# A helical minibinder against a P27 family phage terminase small subunit

The starting design is a 92-residue minibinder that lays two helices against a bacterial P27 family phage terminase small subunit, possibly just one domain of it. Structures and binding effects here all come from scoring modelled interfaces, with nothing measured.

Target: MAQAESSKEVAQIMRSGAYRKIKKSLLEQLARSGNDDPHFSDMVEDYMKMYVTKELCSRDIEQRGVNVTSIGSKGQTVVHKNDSVDMMLKTNAQMLKLLDALGVKPDAVVEDDEELL

Starting binder: FLLEATYDTFKAFIKQNKAMIKILKKQLKRAKKALKKEKKKKKKSKSKKKVKELKEKISVLEAQISSIRETLKEFKQNIQLIKEFEERRAAS

Backbone model:
Amino acid sequence: MAQAESSKEVAQIMRSGAYRKIKKSLLEQLARSGNDDPHFSDMVEDYMKMYVTKELCSRDIEQRGVNVTSIGSKGQTVVHKNDSVDMMLKTNAQMLKLLDALGVKPDAVVEDDEELL
Amino acid sequence: FLLEATYDTFKAFIKQNKAMIKILKKQLKRAKKALKKEKKKKKKSKSKKKVKELKEKISVLEAQISSIRETLKEFKQNIQLIKEFEERRAAS
Repeated sequence: MAQAESSKEVAQIMRSGAYRKIKKSLLEQLARSGNDDPHFSDMVEDYMKMYVTKELCSRDIEQRGVNVTSIGSKGQTVVHKNDSVDMMLKTNAQMLKLLDALGVKPDAVVEDDEELL
Repeated sequence: FLLEATYDTFKAFIKQNKAMIKILKKQLKRAKKALKKEKKKKKKSKSKKKVKELKEKISVLEAQISSIRETLKEFKQNIQLIKEFEERRAAS
């Protein structure tokens, strides 16, 4: 995972439409709320790095599953949790903290919130 | 919308792993049945090697199911974190 193929996957994710759409949405929400402090731009970059990490973990889980089997020291089958599960879930929790700190709403469609009123 | 893909991903992993538990439970039931059948054989015809292999297979299956159940619990907890975030931001 942390090899030359991982570097290519990172580049692919960063070029994806989903990555660009998320980053654009965050930056637009900050602009609308007038938050132009340089620290917010750094936090968006951190968030996007965590997005890439979470995507890599998700892909690894799809490929290897939530459990992996390995061979123990004496040739026995050992079942253990895929480390990418823990990484993905911890990264998600940290990303939620960043969204809170940025003041970003999950689906801030403000033009007409009649279904909320 | 920012979190919808994550929410869908976690739900998909839960669904996949519930299906895996069903498969593993069927395999576990078959292995336990085979072990019971082998243990009922007369001592002369009973294979100690086969009993040992079945017990090991059962142990592995039980560990797999237990590990998946623990992982499902973690996914559900993290879905709750997403829901709590959405409630906080919707209220502000």

The binder's first helix rests on the target's helices. Its second runs from the target's strands, around N67 and T77, past L89 and L96, to the loop spanning G103 to P106. Each trial mutates the baseline, meaning the best design so far, which is initially this one.

## The target's helical face and adjoining loop

Trial 1 combines I68Y, F85H, E86I and R89N. Binder I68 grazes target V66 and N67, F85 covers target L96, L99, D100 and P106, E86 touches P106, and R89 hydrogen-bonds to the target's G103 and V104 backbone. The variant is predicted to bind worse. Y68 packs more closely and H85 bonds to D100, but the lost L99 contact and backbone bonds probably outweigh that.

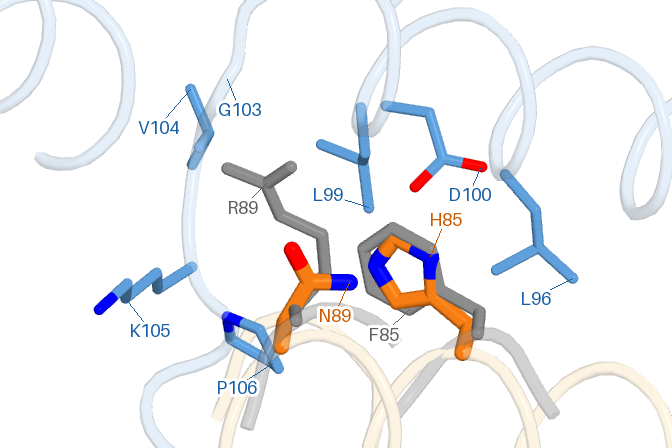
F85H and R89N near target L96, D100 and P106, with old side chains gray, new ones orange and target residues blue. Here and below, any dashes link polar atoms that lie close in one sampled model; the discussion ignores those that don't recur across predictions.

Trial 2 makes L2F, F10V, F13A and I68M. Binder L2 touches target I22 and L26, F10 and F13 flank target M88, and I68 skims V66. This is a far poorer predicted binder, with no reliable placement. Shrinking both phenylalanines plausibly hollows out the interface.

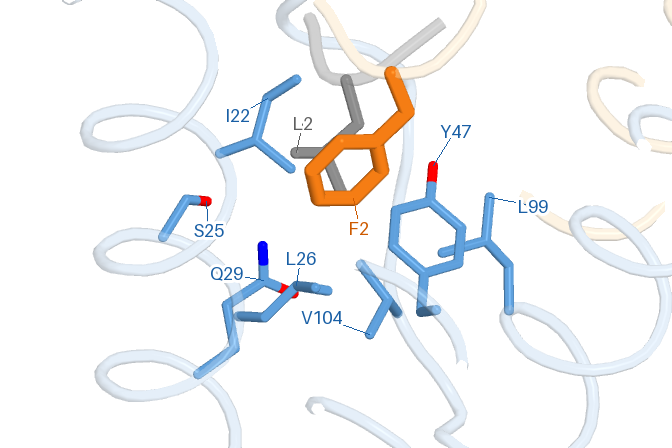
L2F beside target I22, L26 and Y47.

Trial 3 pairs L2F with F85L, changing the binder's contacts with target I22 and L26 and with the L96 to P106 patch. It is inferior by the score. F2 reaches target I22, Y47 and L99, while L85 keeps only L96 and L99. Leucine may be too small to bridge helix and loop.

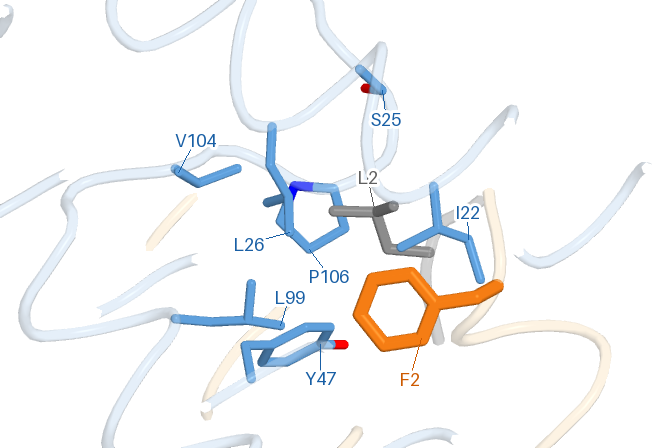
L2F among target I22, Y47 and L99.

## Around the target's K81

Trial 4 tries F1Y and E74K. Binder F1 touches target K21 and bonds through its backbone to P106 and D107, while E74 forms a salt bridge with target K81, close to D86. The model finds binding much less likely and settles on no pose. Placing lysine opposite lysine is a plausible cause.

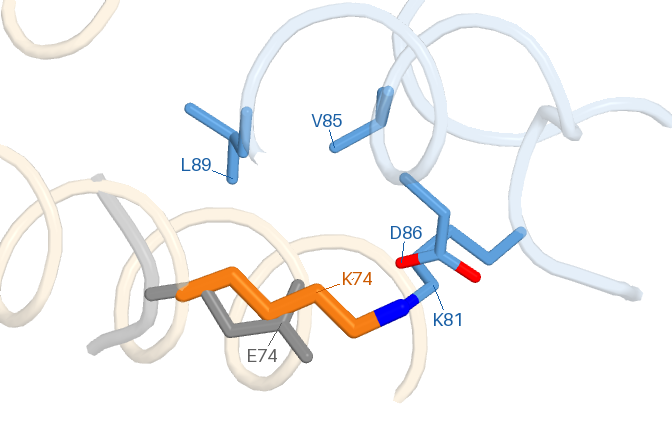
E74K overlaid on the baseline pose, near target K81 and D86.

Trial 5 makes E56V, at a binder residue that brushes target Q76, and E74D, at the partner of target K81. It is expected to be a much weaker binder. D74 keeps the salt bridge, but V56 has no steady contact, the pose moves, and binder Q64 loses its bond to target N67. Charge alone appears insufficient, though either mutation could be responsible.

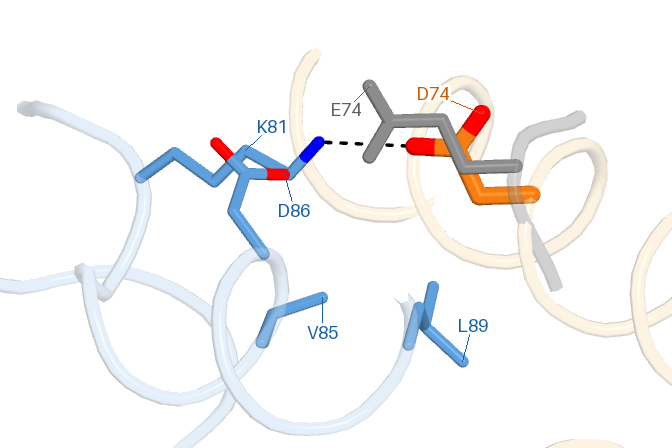
E74D with target K81 and D86.

Trial 6 combines F13W and E74T. Binder F13 sits against target S58, I61, E62 and M88, and E74 pairs with K81. Predicted binding is far worse, and no dependable complex emerges. Tryptophan may crowd its site, and threonine cannot supply a salt bridge.

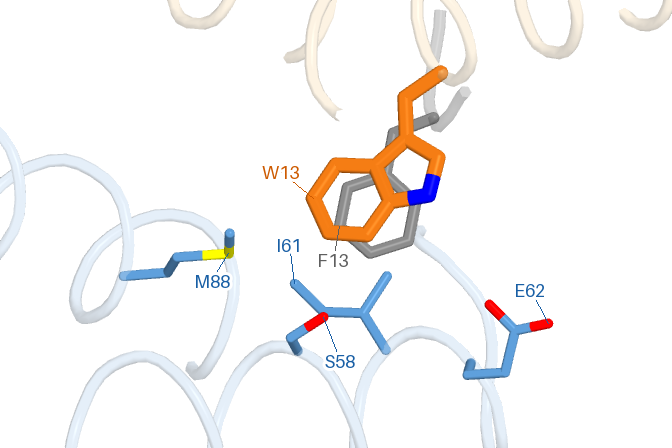
F13W against target S58, I61, E62 and M88.

## Along the binder's two helices

Trial 7 introduces V60L and R89L. Binder V60 rests on target T77, and R89 bonds to the target's loop backbone. The result is greatly inferior by the score. L60 hardly reaches T77, and L89 touches K105 and P106 without hydrogen bonds. That loop seems to need a donor, which a leucine side chain lacks.

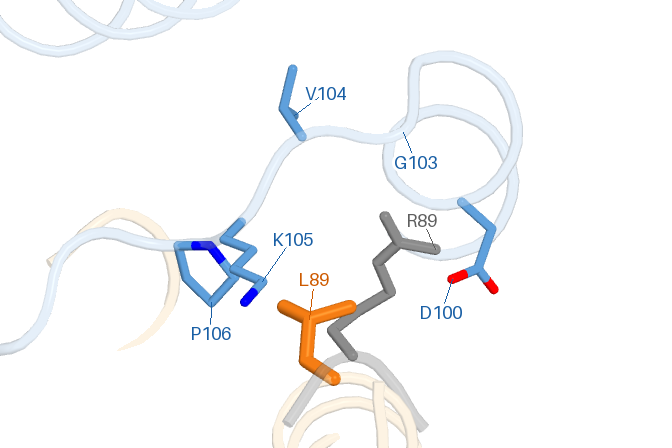
R89L beside the target's G103 to P106 loop.

Trial 8 makes V60T, F75V, N78I and S92Q. Binder V60 meets target T77, F75 covers M88 and L89, N78 touches L89, and S92 grazes K105. It is a much poorer predicted binder whose position is uncertain. Removing the ring at 75 may leave hydrophobic target surface uncovered.

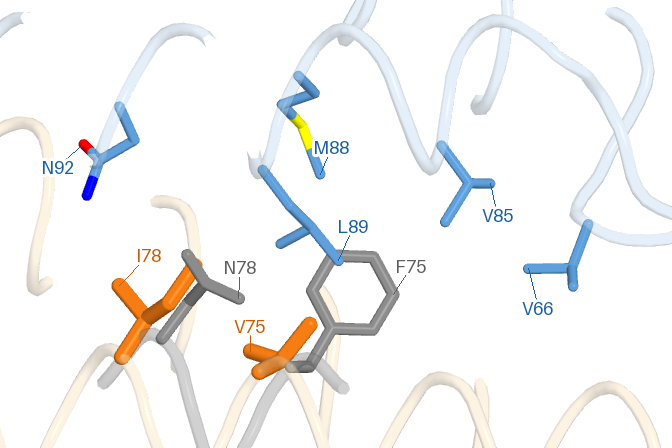
F75V and N78I near target M88 and L89.

Trial 9 brings F1A, L2I, F13K and N78R. Binder F1 and L2 touch the target from K21 to L26, F13 lies on I61 and M88, and N78 on L89. By the model, binding is far less likely, with no trustworthy pose. Two positive charges facing hydrophobic surface could explain it.

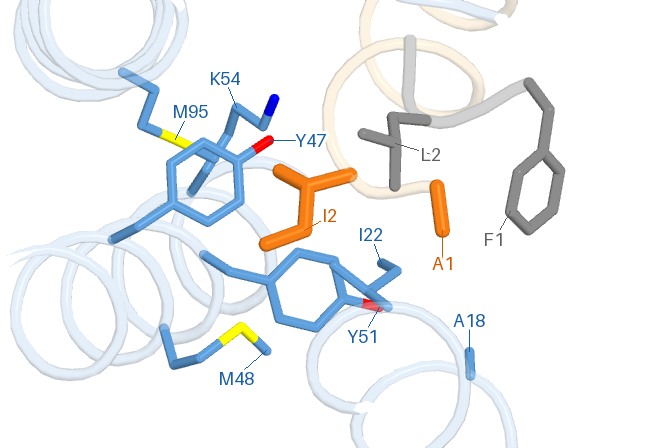
L2I and F1A overlaid on the baseline pose, near target I22, Y47 and Y51.

Trial 10 pairs Q64V with E74F. Binder Q64 touches target V79 and makes a backbone hydrogen bond with N67, while E74 faces K81. A much weaker binder is expected, and its placement is unresolved. Hydrophobic groups probably suit these polar surroundings poorly.

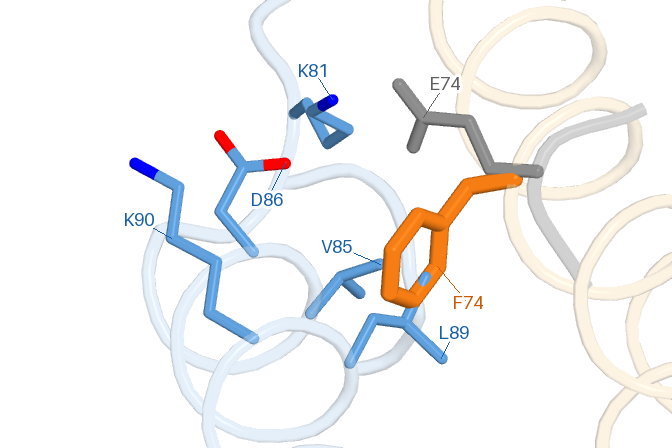
E74F overlaid on the baseline pose, near target K81, V85 and D86.

Trial 11 tests F10M and N78R. Both original residues touch target L89, and binder F10 also meets M88 and N92. The pair is predicted to bind far worse, without a convincing pose. Flexible methionine may replace the flat ring badly, or arginine may be too bulky and charged here.

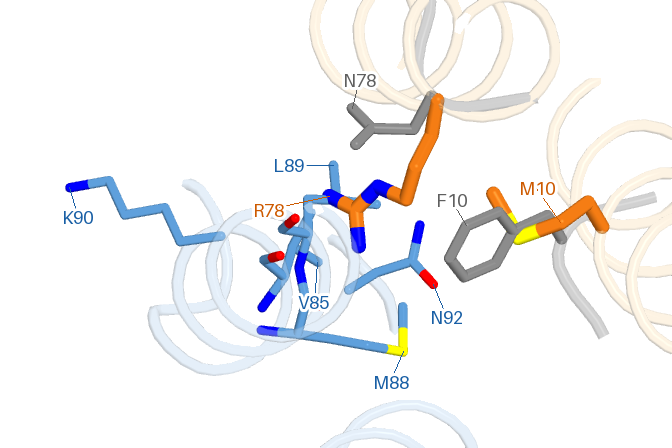
N78R and F10M overlaid on the baseline pose, around target M88, L89 and N92.

Trial 12 combines Q64L, S67N, I68V and R88T. The first three binder positions surround target N67, with Q64 and S67 hydrogen-bonded to it, while R88 forms a salt bridge with target D100. It is far inferior by the score and has no reliable pose. Disturbing polar contacts at two distant sites may be the reason.

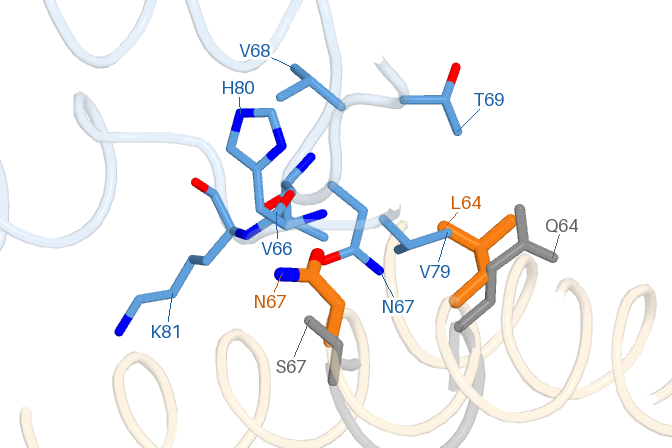
Q64L and S67N overlaid on the baseline pose, near target N67 and V79.

## The patch between the target's L96 and P106

Trial 13 makes F85T and E86D. Both binder residues touch target P106, and F85 extends to L96, L99 and D100. This is a far poorer predicted binder, which the model cannot place firmly. The shorter side chains probably leave the patch bare.

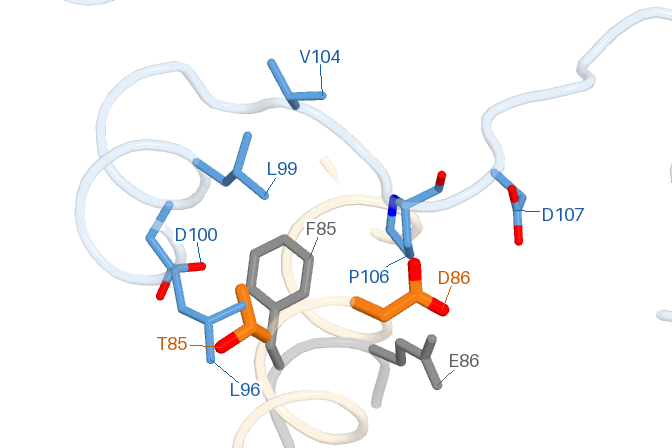
F85T and E86D overlaid on the baseline pose, near target L96, L99 and P106.

Trial 14 tries F13N and F85D, replacing the binder rings on target I61 and M88 and on L96 and L99. Binding is much less likely by the model, and no clear pose forms. Both sites presumably miss their hydrophobic cover, and D85 could repel target D100.

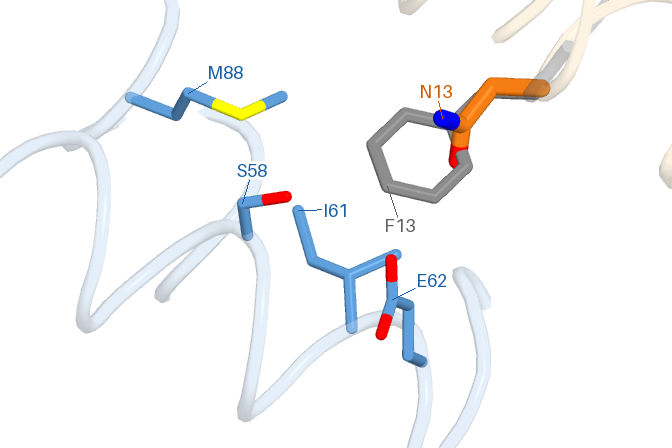
F13N overlaid on the baseline pose, near target I61, E62 and M88.

Trial 15 makes N17Q, L81F, R88S and R89L. Binder N17 touches target V66, L81 skims A93 and L96, and the arginines engage D100 and the loop backbone. It is expected to be a far weaker binder. The pose shifts: Q17 stays on V66, F81 and S88 lack steady contacts, and binder L89 retains only P106. Losing both arginines likely loosens this end.

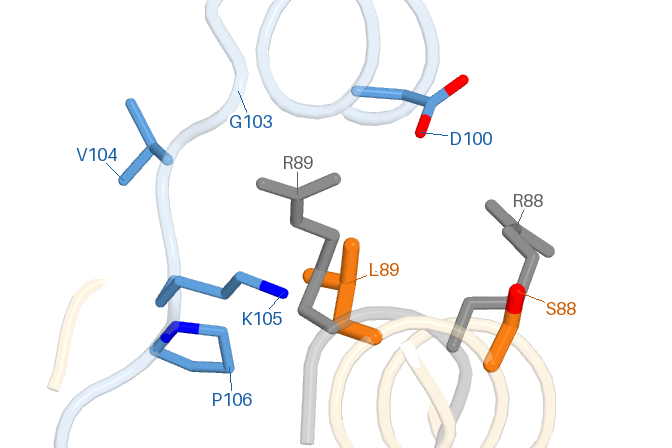
R89L and R88S near target D100 and P106.

## The target's V66 region and the binder's ends

Trial 16 pairs I68T with T71I. Binder I68 only brushes target V66 and N67, and T71 touches V66 and V85. The variant is predicted to bind better and becomes the baseline. T68 hydrogen-bonds to N67, while I71 packs against V66 and K81. The exchange seems to put a hydroxyl beside a polar partner and a hydrophobic group beside valine, though the two effects cannot be separated.

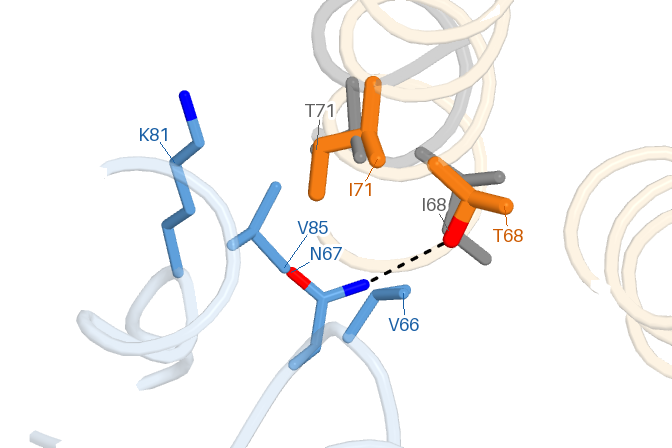
T71I and I68T with target V66, N67 and K81.

Trial 17 adds L2I and A5H. Binder L2 touches target I22 and L26, and A5 has no steady partner. Predicted binding is about the same, so neither is kept. I2 now meets target S25, L26 and L99, and H5 packs on Y51 and bonds to E55. The contacts do not explain why this brings no gain.

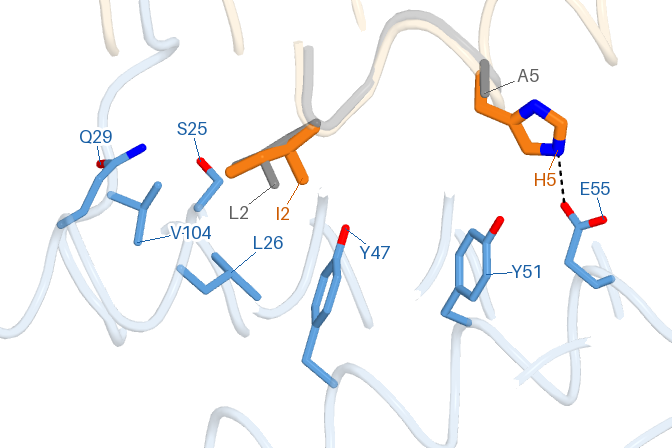
L2I and A5H near target L26, Y51 and E55.

Trial 18 makes F1S, A5H, Q80A and F85W. In this baseline, binder F1 touches target P106 and D107, A5 and Q80 lack steady contacts, and F85 spans L96 to P106. This is a better predicted binder, and all four are kept. S1 makes only glancing contact and A80 none that persists. H5 meets target A18, Y51 and E55. W85 adds V104 and K105 to its packing and hydrogen-bonds to D100. Its broad ring and NH group plausibly suit this mixed patch, but no trial isolates their contribution.

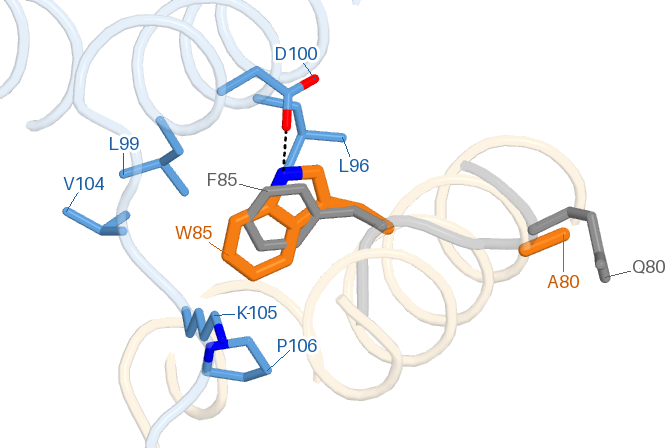
F85W and Q80A, shown with target L96, D100, V104 and P106.

## The whole interface

The best design overall comes from trial 18 and carries F1S, A5H, I68T, T71I, Q80A and F85W. It is predicted to bind far better than the start, with a confidently modelled interface.

Final binder: SLLEHTYDTFKAFIKQNKAMIKILKKQLKRAKKALKKEKKKKKKSKSKKKVKELKEKISVLEAQISSTREILKEFKQNIALIKEWEERRAAS

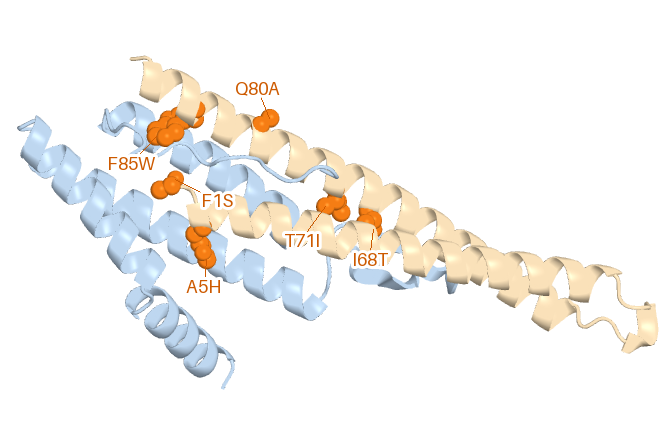
The final complex, with the target pale blue, the binder pale orange and side chains that differ from the start as orange spheres.

The predictions favor a hydrophobic center of binder F10, F13 and F75 around target M88 and L89, plus a large aromatic at 85, with tryptophan the best seen. Around these, they favor glutamate at 74 for target K81, and arginines at 88 and 89 for D100 and the loop backbone. Near target N67 they favor binder Q64 and small hydroxyl residues at 67 and 68, alongside isoleucine at 71 against V66. Histidine fits at 5, though its benefit is unproven, and position 1 need not be aromatic.

They disfavor shrinking the central rings, enlarging F13, putting charge against hydrophobic patches, and replacing E74 or the arginines. Every trial changes several residues, so each single-position preference remains an inference.